# Designing a minibinder against 3-deoxy-D-manno-octulosonate 8-phosphate phosphatase

The target is bacterial 3-deoxy-D-manno-octulosonate 8-phosphate phosphatase.

Target sequence: MTGKNKKRLTYEEFKARLKKIRLFAMDVDGVLTDDHIFFGPDGLEMKKFHISDGLFIVLAMRAGLEVAVVSGRKSEATTTRMKDLGVKYVLQQMLDKRKQIAPLLEELGIKHSEVAFIGNEILDIGLAREVGLSIAVADSASELLDEVDYVTRAKGGEGAVREVIQAYFDGNGIDPAAHLI

Starting binder: SLNNPADLEKAEEQMTKFFAQIIREKKEKGKIASPLDLPKDELTKKFEKFLKENVKDKKDQKLYLRLFKQFLAAQ

Structure prediction before any mutation:
């Protein structure tokens, strides 16, 4: 499952693996956003989030999937966006994402084998190696692409998270429209 | 210690349980679960109390607290 010769899942295998998932953990920068930061005077930092990712995160939570963001950075833009979406688990300011997610798994009674994680960079390799289903966005660092189980067609900030959640719905036979209310 | 992997692993186990408790408390209050939003001094005091309640050996308590402070400084 790790190393340069690991096989990647087909889309059908990916959907099947998503049936076992209870928590979808995602990085922010380069996953929910593109790989750019708007940086202004006085340290102002803004992020561009993808609207359809947000919709599908809400639908996934309504369908019973636990959702968490994990980030080594502290960002008010992230906190604001996640609050707007109703995401309860916004884990920021811890460099090692393995250590960052472990308390959440303990609290929720969720095993690493029941976690899907989507990342984009070298810092994500540690957690990607521990989860039951590891995912990289299309424009990820080559080092992460060599480690993960599945690679999205969409780039970070361009619907990669929506793509994974759609596959989760497809694999579980869930109609996302049923959760629009 | 930084030179004893078993002690580091045990300290990390206690930190995980401690942060899990914070996540539970914030969830019960309807708040976003972001444990490192608390001031470092507050986290340190809370962890020290956690250690006194969950770790019997006082030498271990002191070691784990020192490792926790180093962990917080590195973030």
């Amino acid at each position: 499952m790790t190393g340069k010769n690991k096989k990647r899942l087909t889309y059908e295998e990916f959907k099947a693996r998503l049936k076992k998932i209870r928590l979808f953990a995602m990085d922010v920068d380069g996953v929910l956003t593109d790989d750019h930061i708007f940086f202004g005077p006085d340290g102002l930092e803004m992020k561009k989030f993808h609207i359809s990712d947000g919709l599908f995160i809400v639908l996934a939570m309504r369908a019973g999937l636990e959702v968490a963001v994990v980030s080594g950075r502290k960002s008010e833009a992230t906190t604001t966006r996640m609050k707007d979406l109703g995401v309860k688990y916004v884990l920021q300011q811890m460099l090692d994402k393995r250590k960052q997610i472990a308390p959440l798994l303990e609290e929720l009674g969720i095993k690493h084998s029941e976690v899907a994680f989507i990342g984009n960079e070298i810092l994500d390799i540690g957690l990607a190696r521990e989860v039951g289903l590891s995912i990289a966005v299309a424009d990820s660092a080559s080092e992460l692409l060599d480690e993960v189980d599945y690679v999205t067609r969409a780039k970070g900030g361009e619907g990669a998270v929506r793509e994974v959640i759609q596959a989760y719905f497809d694999g579980n036979g869930i109609d996302p429209a049923a959760h629009l209310i | 210690s930084l030179n004893n992997p078993a002690d580091l692993e045990k300290a990390e186990e206690q930190m995980t349980k401690f942060f899990a408790q914070i996540i539970r408390e914030k969830k019960e209050k309807g708040k976003i679960a972001s444990p490192l939003d608390l001031p470092k001094d507050e986290l340190t005091k809370k962890f020290e109390k956690f250690l006194k309640e969950n770790v019997k050996d006082k030498k271990d308590q002191k070691l784990y607290l020192r490792l926790f402070k180093q962990f917080l400084a590195a973030q």

All structures here are computed, and every effect comes from comparing modelled interfaces rather than from measurement.

## The binder's first helix and loop

Q: In the starting binder, loop residue Ala33 makes a backbone hydrogen bond with target Lys88 and rests against Tyr89. What does Ala33Glu do?

A: Predicted binding is far weaker, and the model cannot place the binder reliably. A long, charged side chain may fit poorly so close to the target strand. The start remains the running best.

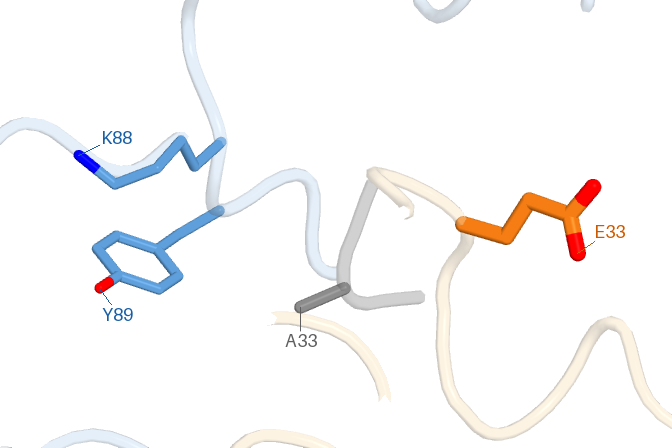
Ala33Glu overlaid on the earlier pose, with the old side chain gray, the new one orange, and target Lys88 and Tyr89 blue. These views use one predicted model apiece and draw its polar contacts as dashes; some don't hold up in repeat predictions, and the text doesn't count them.

Q: Phe19, in the binder's first helix, lies against target Met94 and Pro103. How does Phe19Leu fare?

A: It brings a large predicted loss and is dropped. No dependable complex emerges, perhaps because leucine covers less of this nonpolar patch than a ring does.

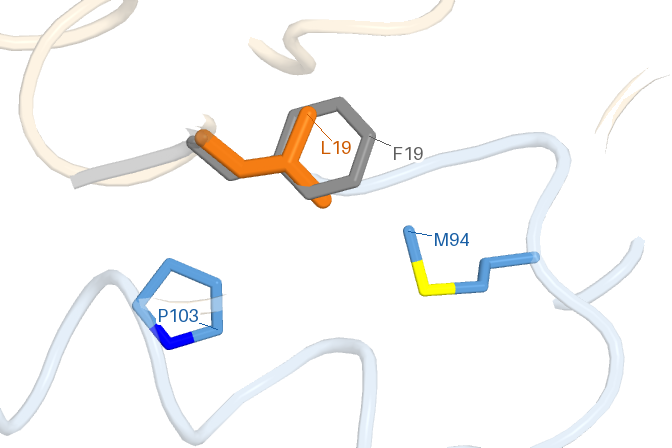
Phe19Leu overlaid on the earlier pose, beside target Met94 and Pro103.

Q: Binder Lys27, in the same helix, touches target Tyr89 and forms a salt bridge with Glu107. What follows from Lys27Pro?

A: The variant is far less likely to bind, by the model, and is set aside. Its placement is uncertain. Proline lacks a backbone amide hydrogen and probably disrupts the helix.

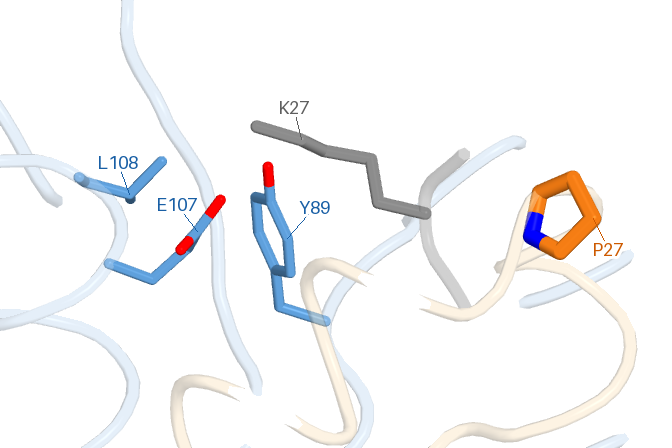
Lys27Pro overlaid on the earlier pose, near target Tyr89, Glu107 and Leu108.

Q: Lys27Ala/Ser34Thr/Leu36Phe changes that lysine and two loop residues. Binder Ser34 hydrogen-bonds to the backbone of target Val90, while binder Leu36 meets target Gln93 and Met94. What happens?

A: The predicted effect is positive, and this becomes the running best. Ala27 has no lasting contact, so the lysine's salt bridge appears dispensable. Thr34 rests on target Val90, and Phe36 lies against target Leu91, Met94 and Gln100, with a backbone hydrogen bond to Gln93. Binder Pro35 now reaches target Leu91, and binder Asp37 leans on target Lys74 and hydrogen-bonds to Gln92. The loop seems better seated, though this trial alone credits no single replacement.

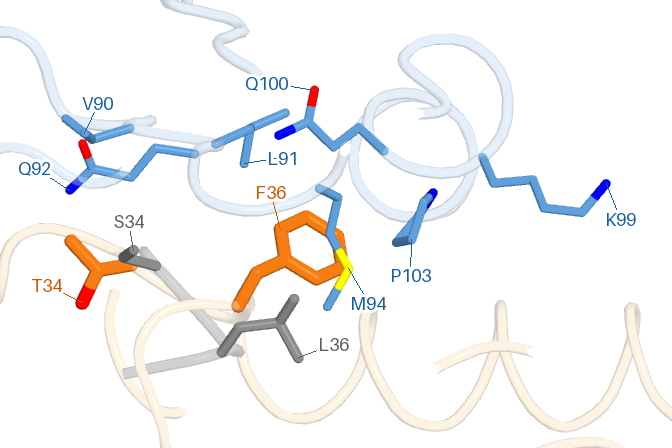
Leu36Phe and Ser34Thr, with target Val90, Leu91, Met94 and Gln100.

Q: What if Phe36Leu alone takes that ring away from target Leu91, Met94 and Gln100?

A: The design is predicted to bind more weakly, so Phe36 stays. Leucine touches target Gln93 and Met94, and binder Asp37 loses its new contacts. The ring probably both fills this surface and positions the neighboring loop.

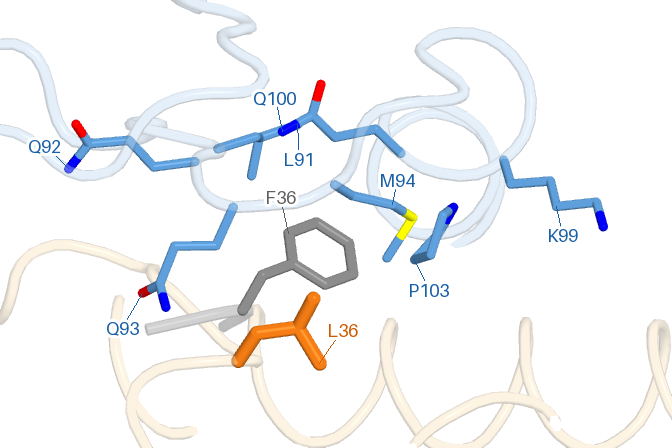
Phe36Leu among target Leu91, Gln93, Met94 and Gln100.

Q: The binder's first-helix Arg24 forms a salt bridge with target Glu107, and its third-helix Phe71 touches target Met94 and Lys99. How does Arg24Val/Phe36Tyr/Phe71Arg, which also alters the ring on target Leu91, compare?

A: The predicted effect is strongly negative, and none of it is kept. The model finds no convincing arrangement. A lost salt bridge, a crowded hydroxyl or a positive charge near target Lys99 could each contribute.

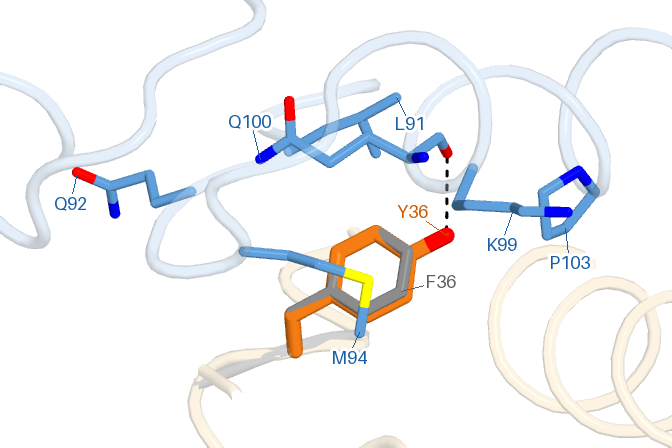
Phe36Tyr with target Leu91, Met94 and Gln100.

## The helices facing target Lys99 to Glu107

Q: In the running best, binder Phe19 sits on target Pro103. What does Phe19Tyr change?

A: Predicted binding is about the same, and Phe19 stays. Tyrosine keeps the contact, although binder Phe36 loses its backbone bond to target Gln93. Given the leucine result, an aromatic ring seems to be what matters here.

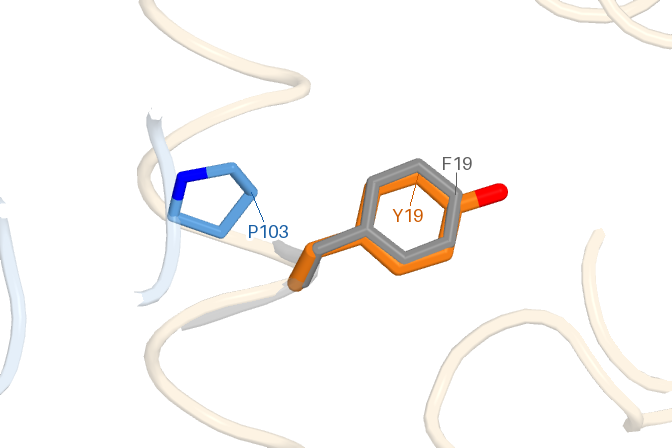
Phe19Tyr beside target Pro103.

Q: Binder Ala20 touches target Pro103 and Glu106, and binder Arg24 pairs with target Glu107. What is the effect of Ala20Gly/Arg24Gln?

A: There is a predicted loss, so both originals remain. Gly20 only grazes target Pro103 and Glu107, while Gln24 hardly reaches that glutamate and binder Ile23 loses contact with it. Removing the charge pair, loosening the helix with glycine, or both may be responsible.

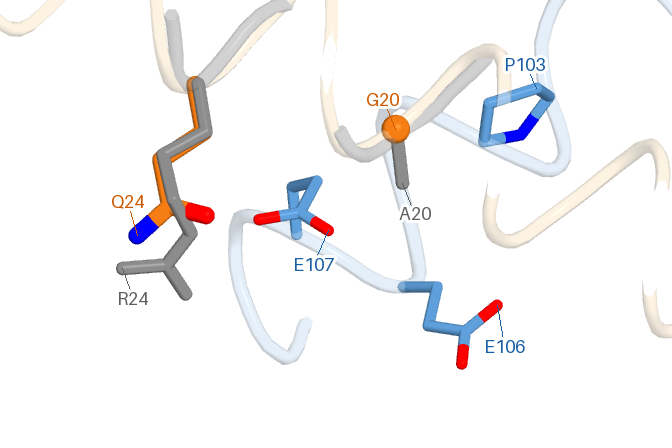
Ala20Gly/Arg24Gln opposite target Pro103, Glu106 and Glu107.

Q: Leu67, in the binder's third helix, has no consistent contact with the target. What comes of Leu67Tyr?

A: This design is predicted to bind more tightly and becomes the running best. Tyr67 merely brushes target Lys99, so the contacts do not explain the gain.

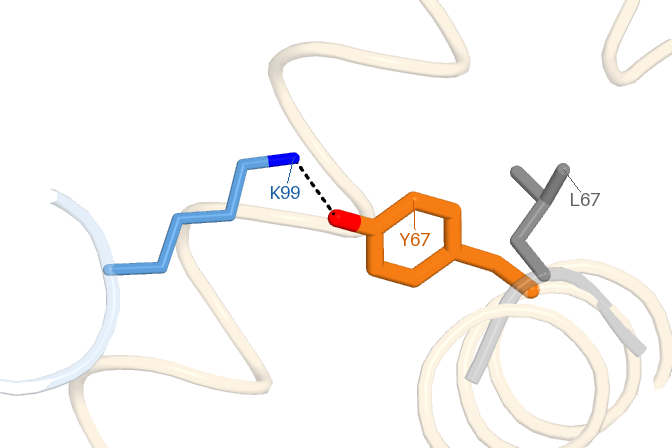
Leu67Tyr near target Lys99.

## The loop along the target strand and its neighbors

Q: Binder loop residue Ile32 rests on target Lys83 and Val90, while binder Phe36 and Phe71 share target Met94. How does Ile32Trp/Phe36Gln/Phe71Trp fare?

A: By the model it is much less likely to bind, and it is discarded. No reliable binding geometry appears. The tryptophans may be too bulky, and polar glutamine may be a poor substitute for the ring.

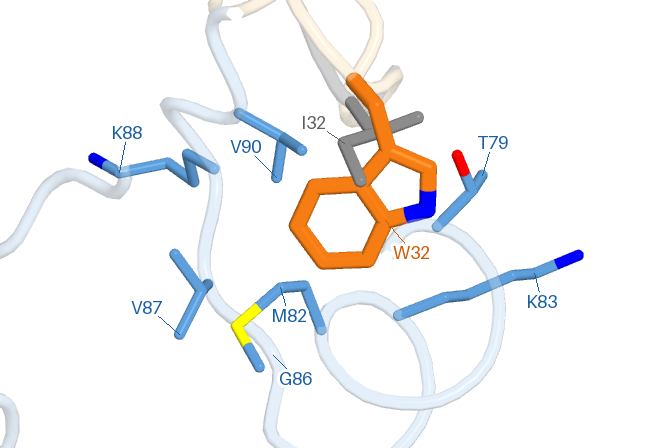
Ile32Trp with target Thr79, Met82, Lys83 and Val90.

Q: Ile32Leu/Phe71Asn again alters the binder residues touching target Lys83 and Val90, and target Met94 and Lys99, respectively. What results?

A: Predicted binding is weaker, leaving the running best unchanged. Leu32 keeps the same partners, but Asn71 scarcely reaches its own, and binder Glu12 loses its salt bridge to target Lys99. Loss of the ring is the likelier cause, though it is not isolated.

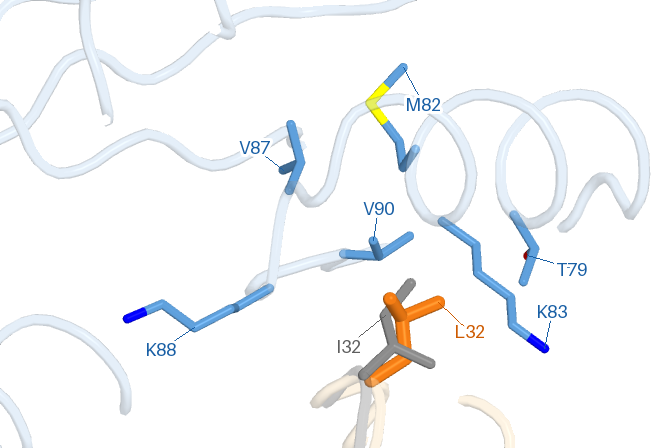
Ile32Leu with target Met82, Lys83 and Val90.

Q: Arg24Met/Phe36Gly replaces the partner of target Glu107 and the ring on target Leu91, Met94 and Gln100. What does the model give?

A: The predicted loss is large, and the pair is dropped. The binder has no well-defined position. Methionine cannot form the salt bridge, and glycine presumably leaves a gap and a floppier loop.

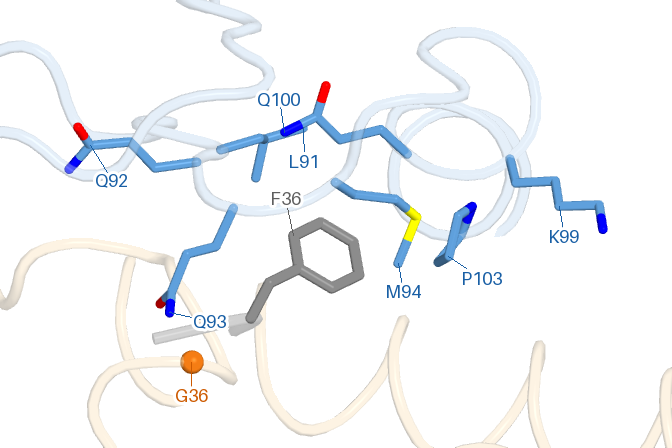
Phe36Gly facing target Leu91, Met94 and Gln100.

Q: Binder Ile32 contacts target Lys83 and Val90, and binder Pro35 contacts target Leu91. What about Ile32Phe/Pro35Leu?

A: The predicted effect is negative, so neither is kept. Phe32 additionally reaches target Thr79, Met82 and Lys88, and Leu35 shifts to target Gln100. However, binder Thr34 leaves target Val90, and binder Phe36 loses target Leu91 and its backbone bond to Gln93. The added contacts seem to come at the expense of the loop's overall fit.

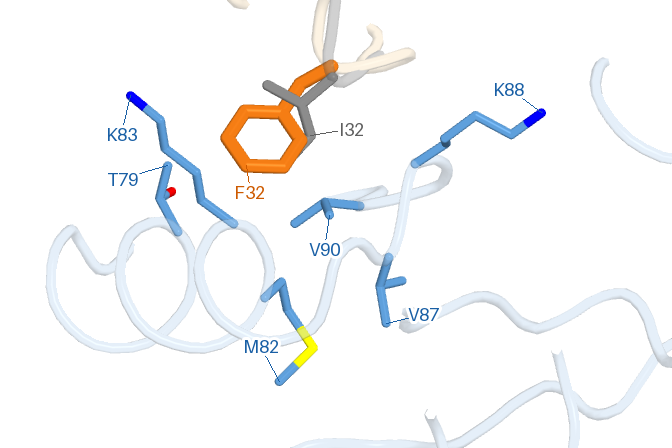
Ile32Phe among target Thr79, Met82, Lys83, Lys88 and Val90.

## Around target Tyr89 and Lys74

Q: The binder's first-helix Ile23 nestles among target Tyr89, Pro103, Leu104 and Glu107, and its Ala33 makes backbone hydrogen bonds with target Lys88 and Val90. What does Ile23Phe/Ala33Val do?

A: The variant is predicted to bind far more weakly and is set aside. Val33 keeps the backbone bonds and touches target Lys88 and Tyr89. Phe23 trades target Tyr89 and Glu107 for Leu91, and the loop's hydrogen bonds to target Gln92 and Gln93 disappear. Extra bulk at either position may displace the loop.

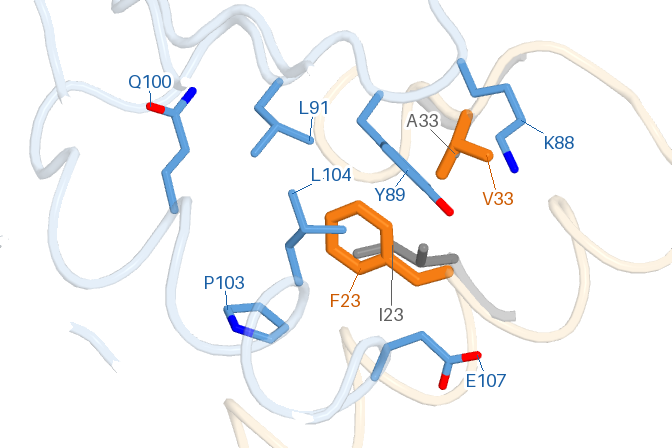
Ile23Phe/Ala33Val with target Lys88, Tyr89, Leu91, Pro103 and Leu104.

Q: Neither Ala27 in the binder's first helix nor Arg66 in its third keeps hold of the target. How does Ala27Val/Arg66Glu compare?

A: It yields a predicted gain and becomes the running best. Val27 reaches target Tyr89, Glu66 makes no lasting contact, and binder Ile23 loses touch with target Glu107. Nonpolar packing on the tyrosine is a plausible reason, but the charge reversal may also contribute.

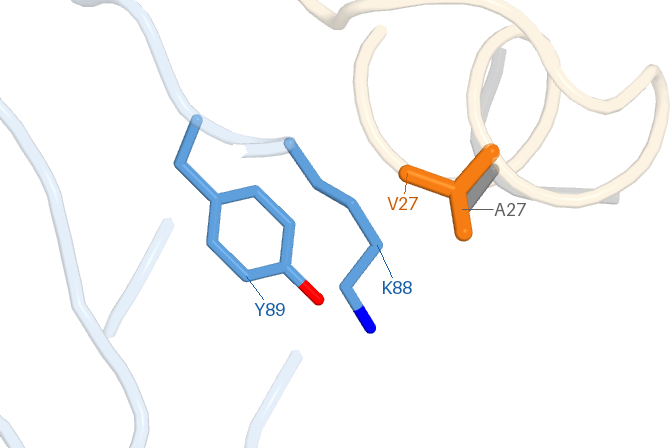
Ala27Val beside target Lys88 and Tyr89.

Q: Binder Asp37 leans on target Lys74, makes a backbone hydrogen bond to it, and hydrogen-bonds to target Gln92. What follows from Asp37Glu?

A: The predicted effect is roughly neutral, so Asp37 stays. Glu37 forms a salt bridge with target Lys74 in place of the backbone bond and still reaches Gln92. Hydrogen bonds to target Gln93 and Asp96 are lost elsewhere, possibly offsetting the new charge pair.

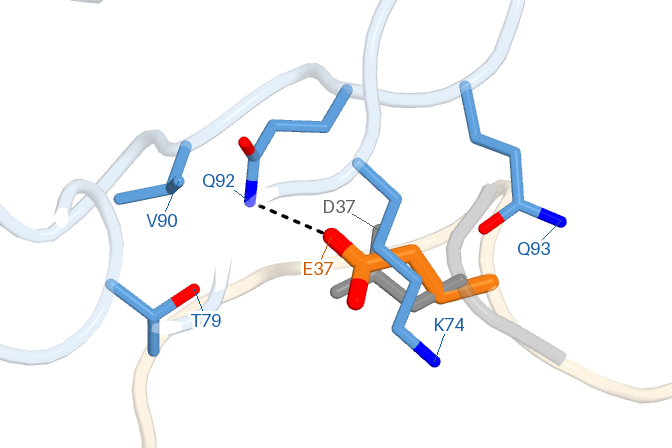
Asp37Glu with target Lys74, Gln92 and Gln93.

Q: Binder Ala20 touches target Pro103 and Glu106, binder Val27 target Tyr89, and binder Ile32 target Lys83 and Val90. What happens with Ala20Tyr/Val27Met/Ile32Tyr?

A: Predicted binding is much weaker, and the running best holds. The model cannot settle on a complex. All three side chains grow, so crowding is plausible, but its source is unclear.

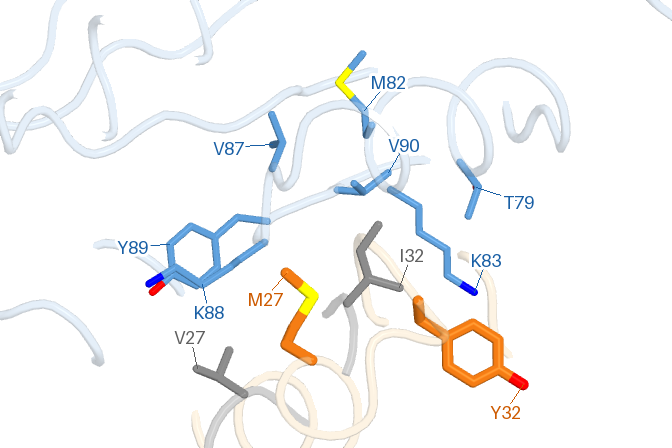
Ile32Tyr and Val27Met overlaid on the earlier pose, near target Lys83, Tyr89 and Val90.

Q: Binder Ile23 now contacts target Tyr89, Pro103 and Leu104. What does Ile23Phe do alone?

A: It causes a large predicted loss, so Ile23 stays. The ring again swaps target Tyr89 for Leu91, which binder Pro35 no longer touches, and hydrogen bonds to target Gln93 and Asp96 vanish. Phenylalanine probably intrudes on the loop's space, which could also explain the result with Ala33Val.

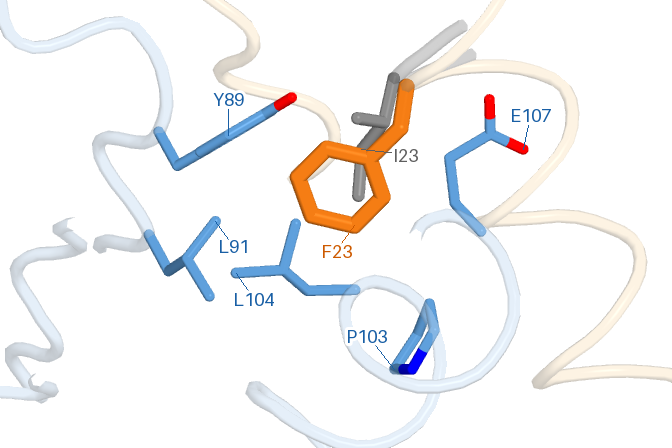
Ile23Phe among target Tyr89, Leu91, Pro103 and Leu104.

## The whole interface

The overall best design carries Lys27Val/Ser34Thr/Leu36Phe/Arg66Glu/Leu67Tyr and is predicted to bind far more tightly than the start.

Final binder: SLNNPADLEKAEEQMTKFFAQIIREKVEKGKIATPFDLPKDELTKKFEKFLKENVKDKKDQKLYLEYFKQFLAAQ

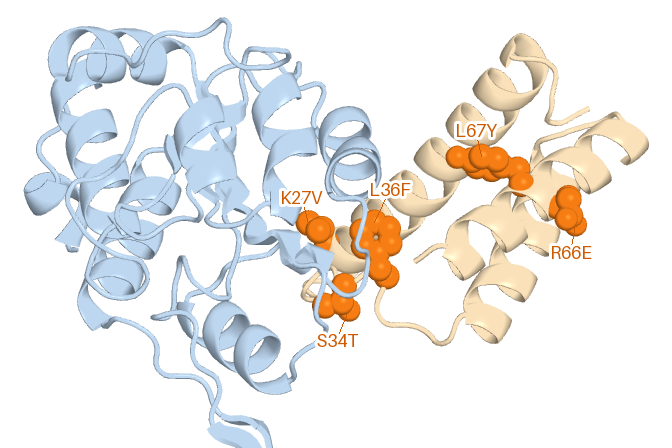
The final complex, with the target pale blue, the binder pale orange, and side chains that differ from the start as orange spheres.

The predictions favor a binder loop lying closely along target Lys88 to Gln92. It has Ile32 and Thr34 on target Val90, a small Ala33 pairing backbones, Pro35 on target Leu91, and either acidic residue at 37 near target Lys74. Phenylalanine at 36, spanning target Leu91, Met94 and Gln100, is preferred to leucine.

On the binder's first helix, the model favors an aromatic ring at 19 over target Pro103 and isoleucine at 23. Combined replacements give less direct support for alanine at 20, arginine at 24 opposite target Glu107, valine at 27 on target Tyr89, and the third helix's Phe71 on target Met94. Binder Tyr67 is favored for unclear reasons, while binder Glu12, Thr16 and Gln75 make contacts whose importance is untested.

The predictions argue against leucine at 19, phenylalanine at 23, proline at 27 and glutamate at 33. They also disfavor every tested combination that puts an aromatic residue at 32 or removes Phe36, so added bulk appears useful only where it leaves the loop seated on the target strand.